Changing a minibinder against a phosphate-binding protein

The target is the phosphate ABC transporter substrate-binding protein from Sterolibacterium sp.

Target sequence: MNNHHMKHFRARLALLALLGGLGLSGQVQAEEPIVLVATSRNVPLAQLTARQVADLFLGQSLGELKLRPIDSSDETLRERFYQRVAGLSANRARAVWARLVFATRQMPPLEMSPEEAAQQLLTTGDAITYLYRDRLPKGTKVLLVLP

Starting minibinder: SDEEIRRKLRIFKRRLQALRSNPGSAEARRTYAEVVEFMARNDNPRLRTWGRVLAALQDSDFDPSEAIEAAIVKIEHFLAQ

Predicted starting complex, target first:
């Protein structure tokens, strides 16, 4: 029996022990909260793709669509949102806007608390934001679900 | 108050302008951090939003000279309103 068989056998046993240990310790997973992208009830739009949402929040035009994006001051929520729609960290998304400072006078999405953002959906006709599912007020419209 | 905020922003703008010749210096980095923290912790949502945008440049490969100019530009835009 050559040394290659013994090396592969030892490596497989160590891998199985590691996977077994990780499996036992890691079987308890908390459900990740669902994030909803939502707008005001009367907005004539049924849905958006993740790419369209990312474009809107990163200062790109969606043609004649005139929605006002609102960012969250909840950094955990913001991080989840940008990671899922654009593959960016929350700070990387802010840095995108920093590069636009010389090219546009457009304001970045204002950062509001989740509660304030939810009120904007109810009290204006043009807001779009993201919230955890359990924080979305009644009378709004879901445009995209981010698992 | 709004007038006190504007007065502080004018002082900050002058300090940033003086640091244009040494934008990578320790003094420039400390001044930039002080300016963006003042903006990011402000109750005015426009200042807070831009302050957080500019603060994100501290953790990136963004050119220090360009960061100083961006801060000056945004302070000027706010003061013009």
């Amino acid at each position: 029996m050559n040394n290659h068989h013994m090396k592969h056998f030892r490596a497989r046993l160590a891998l199985l022990a590691l996977l077994g240990g990780l499996g036992l310790s890691g079987q308890v997973q908390a459900e990740e909260p669902i994030v909803l992208v939502a707008t005001s009830r009367n907005v004539p739009l049924a849905q958006l793709t993740a790419r369209q949402v990312a474009d809107l929040f990163l200062g790109q035009s969606l043609g004649e669509l005139k929605l006002r994006p609102i960012d969250s001051s909840d950094e955990t929520l913001r991080e989840r949102f940008y990671q899922r729609v654009a593959g960016l960290s929350a700070n990387r998304a802010r840095a995108v806007w920093a590069r636009l400072v010389f090219a546009t006078r457009q304001m970045p999405p204002l950062e509001m608390s989740p509660e304030e953002a939810a009120q904007q959906l109810l009290t204006t006709g043009d807001a779009i934001t993201y919230l955890y599912r359990d924080r979305l007020p009644k009378g709004t419209k879901v445009l995209l679900v981010l698992p | 108050s709004d007038e006190e905020i504007r007065r502080k922003l004018r002082i900050f703008k002058r300090r940033l302008q003086a640091l244009r010749s040494n934008p990578g210096s320790a003094e420039a980095r400390r001044t930039y951090a002080e300016v963006v923290e003042f903006m990011a912790r402000n109750d005015n949502p426009r200042l807070r939003t831009w302050g957080r945008v500019l603060a994100a440049l501290q953790d990136s490969d963004f050119d220090p000279s360009e960061a100083i100019e961006a801060a000056i530009v945004k302070i000027e835009h706010f003061l013009a309103q």

Every structure and binding effect described here was computed, and none was measured.

Round 1. R52Y/L57P/E66R changed the starting design, the first running best. In binder helix 3, Arg52 formed a salt bridge with target Glu111 and lay against the like-charged Arg94, while Leu57 touched target Ala98. Glu66, in helix 4, grazed target Phe102. With these changes in place, predicted binding fell sharply. No reliable complex emerged. A helix-breaking proline is the natural suspect, although the changes were not separated.

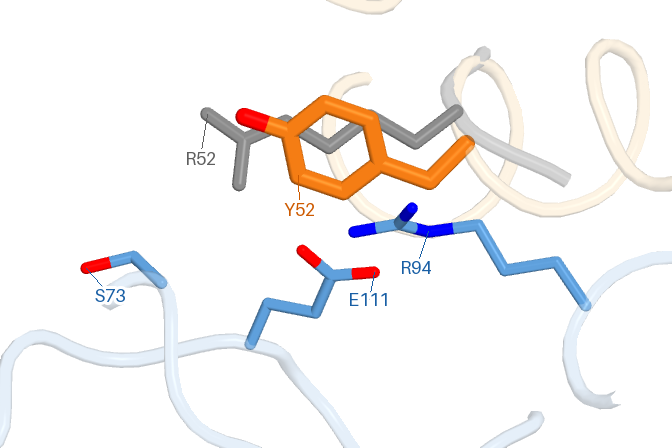
R52Y laid onto the earlier design's pose near target Ser73, Arg94 and Glu111, with the old side chain gray, the new one orange and target residues blue. Only one of the repeated predictions is pictured each time, with dashes for its possible hydrogen bonds; the description keeps to bonds found in a majority of the models.

Round 2. R41A/S65A/H77F replaced Arg41 in helix 2 and Ser65 in helix 4, neither in steady contact with the target, and His77 in helix 4, which hydrogen-bonded to target Arg105. Predicted engagement was reduced relative to the running best. The binding mode became uncertain. Phenylalanine cannot make that hydrogen bond, but the alanines could also have affected the binder's fold.

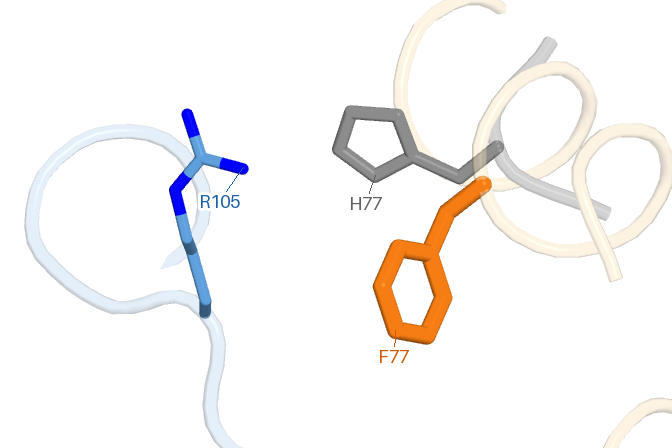
H77F beside target Arg105.

Round 3. R52E alone reversed the charge of the residue lying between target Arg94 and Glu111. The predicted effect on binding was negative, and the model found no convincing placement. Glutamate might have suited Arg94, but repulsion from Glu111, the former salt-bridge partner, probably mattered more.

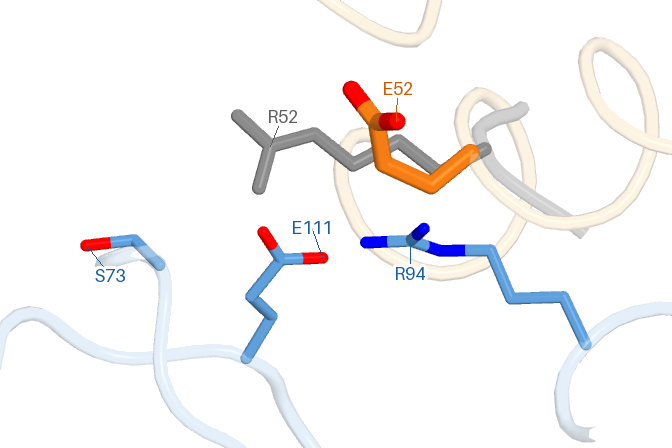
R52E with target Ser73, Arg94 and Glu111.

Round 4. R48E changed a helix 3 arginine that hydrogen-bonded to the backbone of target Glu111, in a loop. The variant was predicted to bind worse and was dropped. Its position on the target was unresolved. As in round 3, placing an acid near Glu111 seems a likely cause.

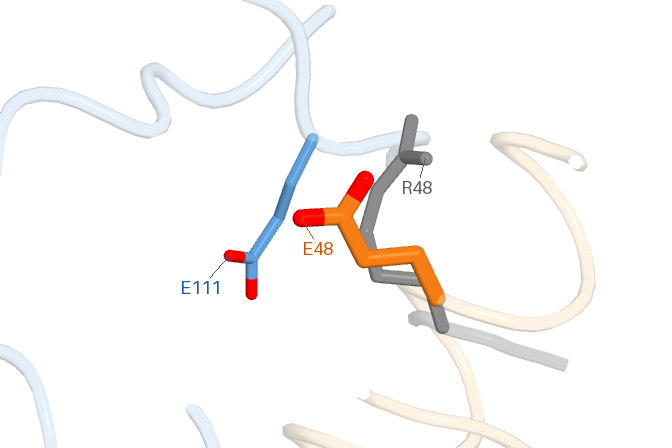
R48E next to target Glu111.

Round 5. R52K/V53L altered the salt-bridging Arg52 and its neighbor Val53, which rested on target Arg94, Trp97 and Ala98. With the pair in place, predicted binding fell, leaving no dependable structure of the complex. Lysine keeps the charge and leucine stays hydrophobic, so shape may have been the problem at either position.

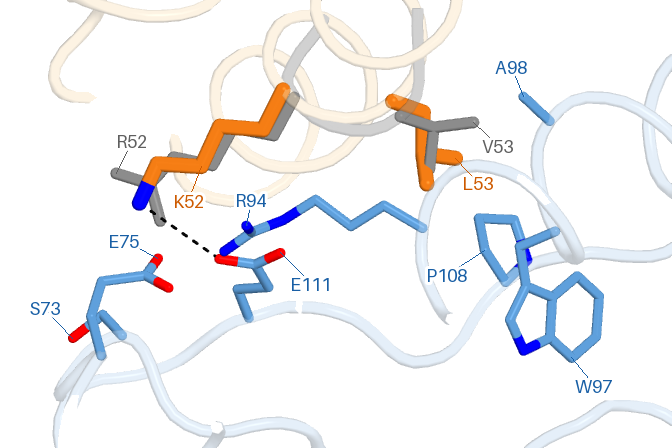
R52K/V53L among target residues including Arg94, Trp97, Ala98 and Glu111.

Round 6. R52N/A56L replaced Arg52 again, along with Ala56, a helix 3 residue touching target Asn91 and Arg94. Predicted engagement was comparable to the running best, which stayed as it was. Asn52 touched Arg94 but lost the salt bridge, and Leu56 met Arg94 and Ala95. Binder Ala70 gained target Val101, while Val53 lost Arg94. The salt bridge thus appeared dispensable here, perhaps offset by relief of the repulsion from Arg94 or by the leucine's packing.

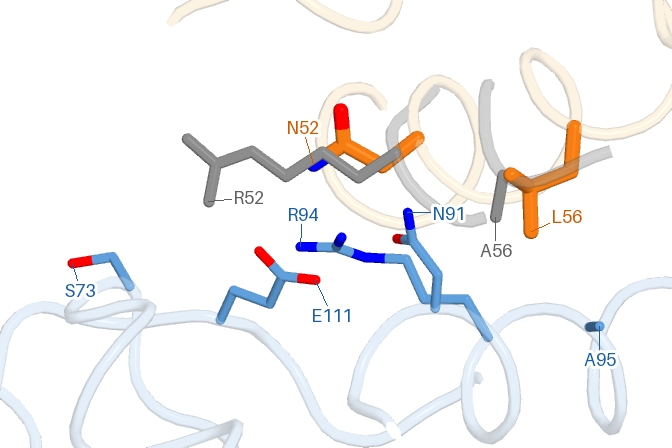
R52N/A56L near target Asn91, Arg94, Ala95 and Glu111.

Round 7. L57H changed the helix 3 leucine lying on target Ala98. The computed effect on binding was negative, with no trustworthy arrangement of the two chains. Alanine's methyl group offers a polar ring nothing to hydrogen-bond with, so this spot probably prefers a nonpolar side chain.

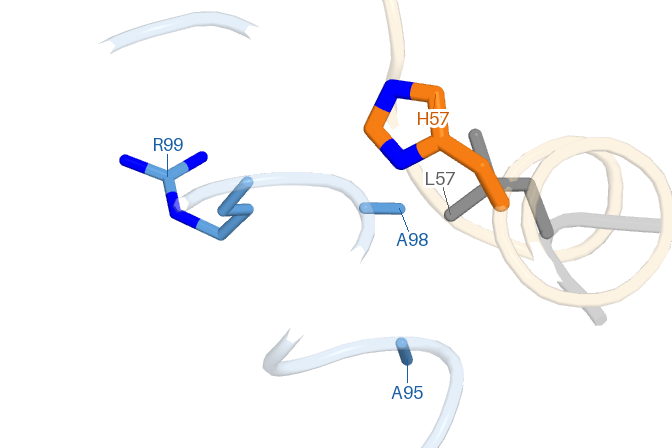
L57H facing target Ala95, Ala98 and Arg99.

Round 8. V53I added a carbon to the valine on target Arg94, Trp97 and Ala98. The variant brought no predicted gain or loss and was not kept. Ile53 retained those partners and also reached target Pro108. Isoleucine shares valine's branching near the backbone, which may explain why it fitted, but the extra contact brought no evident benefit.

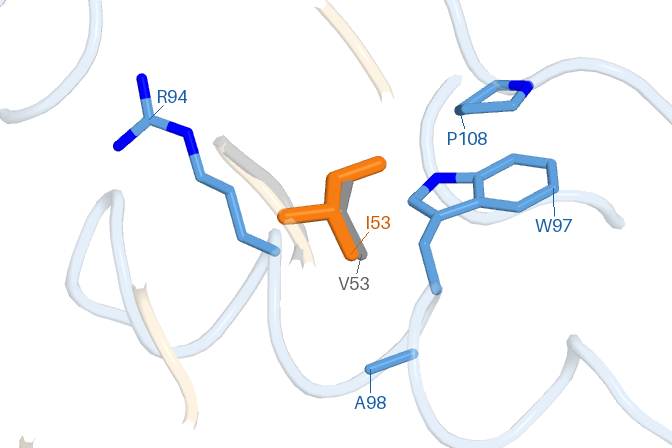
V53I with target Arg94, Trp97, Ala98 and Pro108.

Round 9. E66F/H77Y changed two helix 4 residues: Glu66, at the edge of target Phe102, and His77, hydrogen-bonded to target Arg105. With both in place, predicted binding rose, and the variant became the running best. Phe66 covered target Ala98, Val101 and Phe102, and binder Ala70 picked up Val101. Tyr77 only brushed Arg105, so that hydrogen bond was evidently not essential. An aromatic ring suits this hydrophobic stretch of target helix, but neither change could be credited alone.

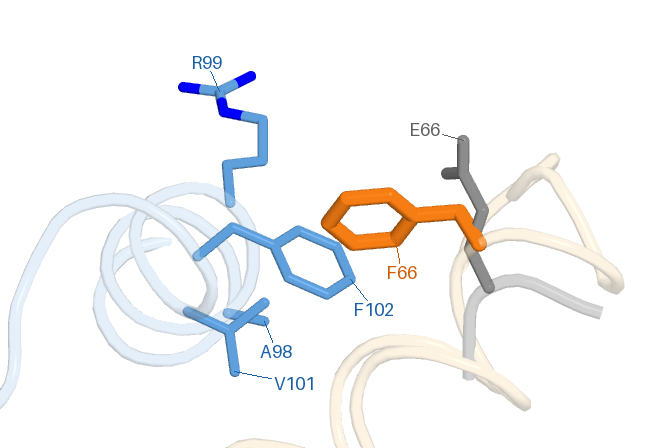
E66F beside target Ala98, Arg99, Val101 and Phe102.

Round 10. A70K lengthened the helix 4 alanine that now touched target Val101. Predicted engagement was greatly reduced relative to the running best, and no clear binding mode remained. A long, charged side chain probably could not be accommodated against this nonpolar surface.

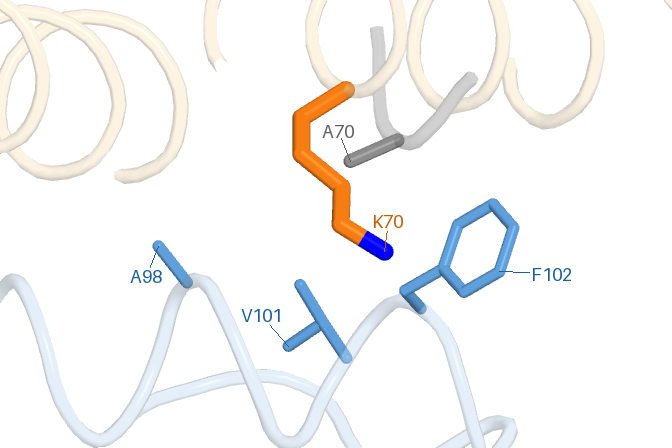
A70K with target Ala98, Val101 and Phe102.

Round 11. V53P/D59A changed two helix 3 residues. Val53 sat on target Arg94, Trp97, Ala98 and Pro108, and Asp59 hydrogen-bonded to target Asn91. The predicted effect on binding was strongly negative. The complex could not be modelled with confidence. Proline lacks the backbone NH a helix needs, and alanine cannot replace aspartate's hydrogen bond, so either could have contributed.

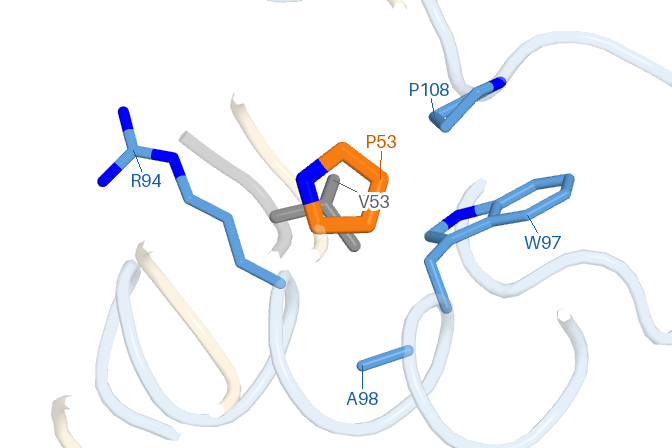
V53P laid onto the earlier design's pose near target Arg94, Trp97, Ala98 and Pro108.

Round 12. P45K replaced a helix 3 proline that had only glancing contact with target Leu110. The variant was predicted to bind better and was kept as the running best. Lys45 lay along target Met112 and formed a salt bridge with Glu116. Lysine's hydrocarbon stem suits methionine and its charged tip suits glutamate, which probably explains the gain.

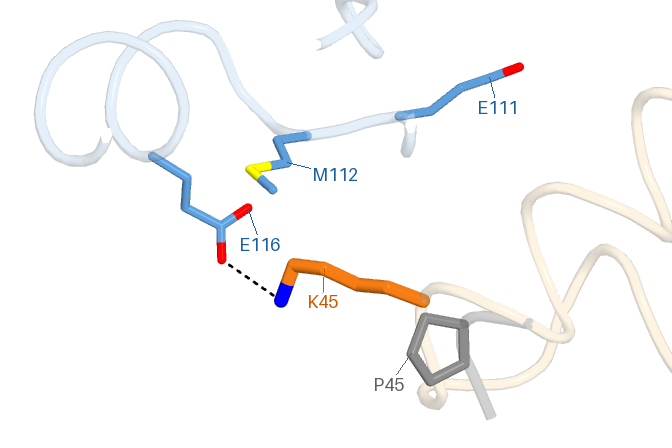
P45K near target Glu111, Met112 and Glu116.

Round 13. A56D put an acid in place of the alanine then touching target Arg94 and Ala95. With it in place, predicted binding fell steeply, and the binder had no well-defined position. The nearby arginine did not rescue it. Since leucine was tolerated in round 6, alongside R52N, the likelier problem was burying a charge or weakening the helix, rather than size.

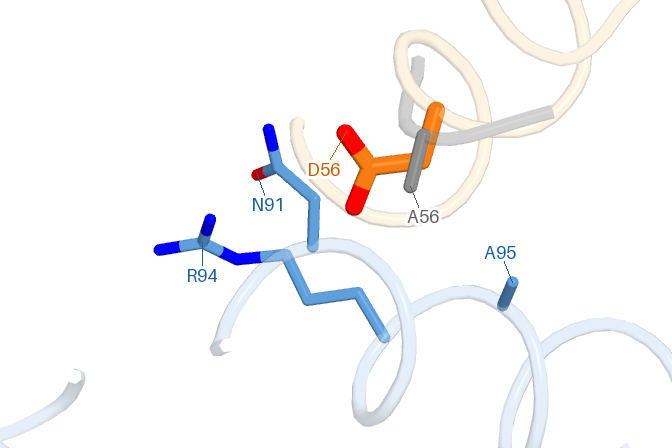
A56D facing target Asn91, Arg94 and Ala95.

Round 14. K74F changed a helix 4 lysine that leaned on target Val101. Predicted engagement was greatly improved, giving a new running best. Phe74 kept Val101 and reached Met107 and Pro108 in the target loop. Helix 3 contacts shifted too: Arg46 moved from target Met107 to Leu110, Thr49 left Met107 and Pro108, Ala56 gained Asn91, and Leu57 gained Ala95. The ring probably filled a hydrophobic gap between the target's helix and loop that lysine had suited poorly.

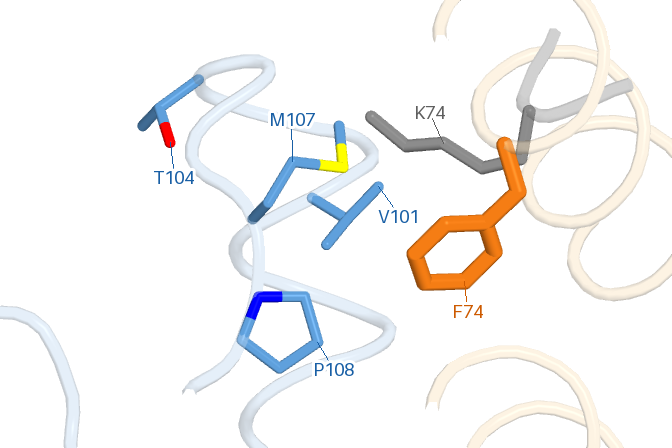
K74F among target Val101, Thr104, Met107 and Pro108.

Round 15. D59E/A70V/V73I slightly enlarged three side chains. Asp59 hydrogen-bonded to target Asn91, Ala70 had by now lost steady target contact, and Val73 in helix 4 touched target Val101 and Arg105. The predicted effect on binding was positive, and all three were carried forward. Glu59 kept the hydrogen bond, Val70 reached target Ala98, and Ile73 added Phe102, while binder Val53 lost Pro108. Closer nonpolar packing is a plausible reason, though the round did not isolate any one change.

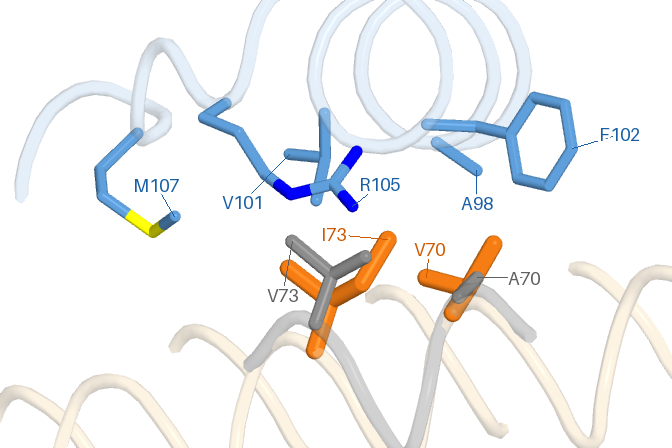
A70V/V73I with target Ala98, Val101, Phe102, Arg105 and Met107.

Round 16. E59D/F74K restored two starting residues, replacing Glu59 at target Asn91 and Phe74 at target Val101, Met107 and Pro108. The variant was predicted to bind much worse and was dropped. No credible complex was obtained. Both acids had been able to hydrogen-bond to Asn91, and K74F alone had given a large predicted gain, so losing the ring was probably the main cause.

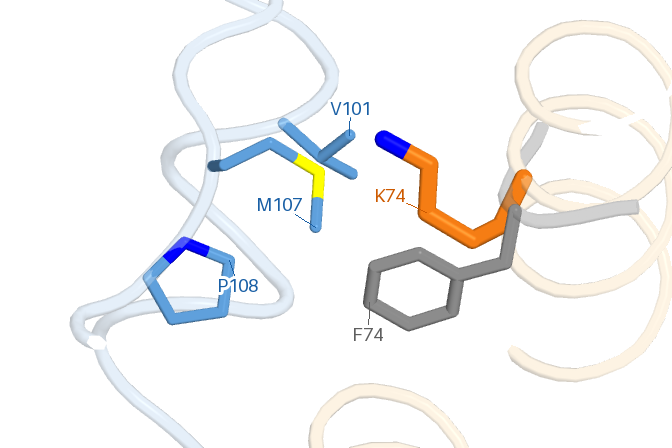
F74K near target Val101, Met107 and Pro108.

Round 17. I73V shortened the isoleucine touching target Val101, Phe102 and Arg105. With it in place, predicted binding stayed level, and the running best retained Ile73. Val73 lost Phe102 but held its other partners. This suggested that the gain in round 15 owed more to D59E, A70V or both.

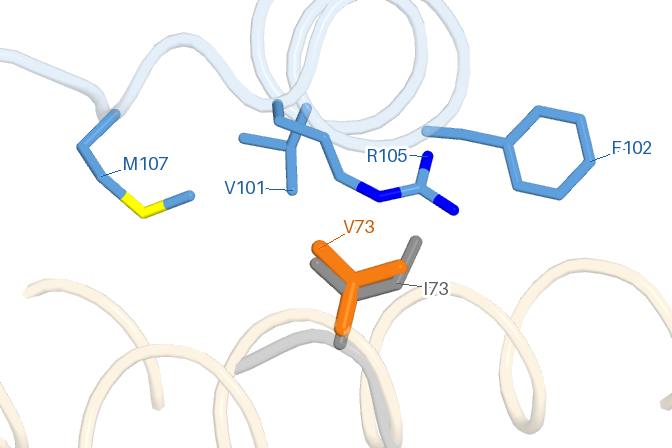
I73V with target Val101, Phe102, Arg105 and Met107.

Round 18. F66E restored glutamate where Phe66 now lay on target Ala98, Arg99 and Phe102. Predicted engagement was comparable to the running best, so Phe66 stayed. Glu66 touched only Phe102, and Ile73 lost that contact, but binder Phe62 moved onto target Ala98 and Arg99, and Val70 gained Val101. These neighbors may have compensated. The ring was dispensable in this later design, leaving the source of round 9's gain unsettled.

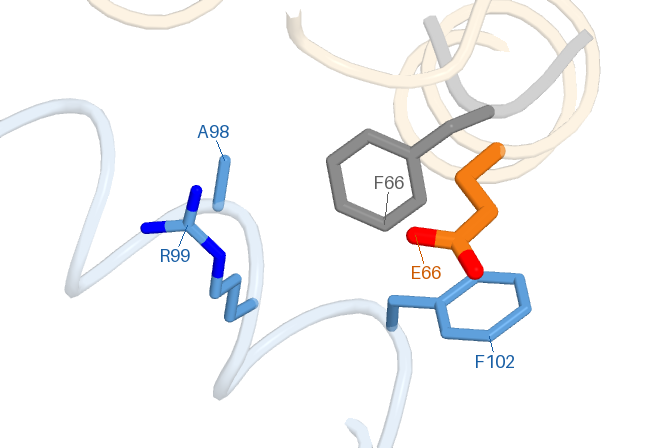
F66E beside target Ala98, Arg99 and Phe102.

The overall best was the design from round 15, carrying P45K/D59E/E66F/A70V/V73I/K74F/H77Y. It was predicted to bind far better than the start, with a confidently modelled interface.

Final sequence: SDEEIRRKLRIFKRRLQALRSNPGSAEARRTYAEVVEFMARNDNKRLRTWGRVLAALQESDFDPSFAIEVAIIFIEYFLAQ

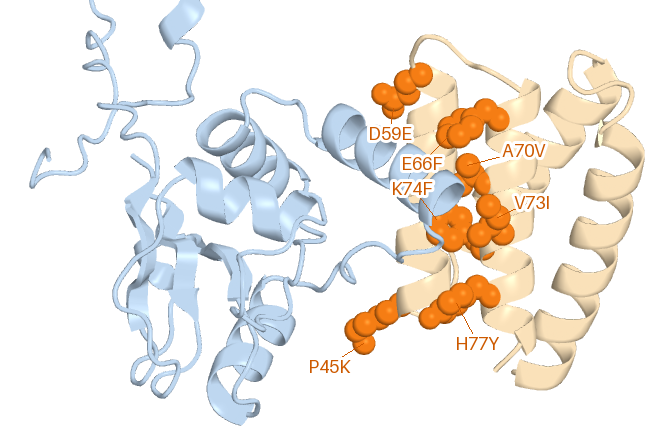
The whole final complex, with the target pale blue, the binder pale orange and side chains that differ from the start as orange spheres.

The predictions favor a binder whose helices 3 and 4 cover the target's nonpolar surface from Ala95 to Phe102 and the adjoining Met107 and Pro108. The clearest preference is for phenylalanine at binder position 74, spanning target Val101 and that loop. Around it, they favor valine or isoleucine at 53 and 73, leucine at 57 and compact nonpolar residues at 56 and 70. Binder Trp50 and Tyr77 also lie on the loop, though Trp50 was never varied and Tyr77 never tested alone. Position 66 accepted either phenylalanine or glutamate.

At the edges, the predictions favor lysine at binder position 45 to pair with target Glu116, and are consistent with keeping an acid at 59 to hydrogen-bond to target Asn91. Binder Arg48 and Arg52, near target Glu111, are reasonable to retain, although the Arg52 salt bridge was not indispensable. The predictions argue against acids at binder positions 48, 52 and 56, histidine at 57, and lysine at 70 or 74. Proline within helix 3, at 53 or 57, is also best avoided, though it was only tried alongside other changes.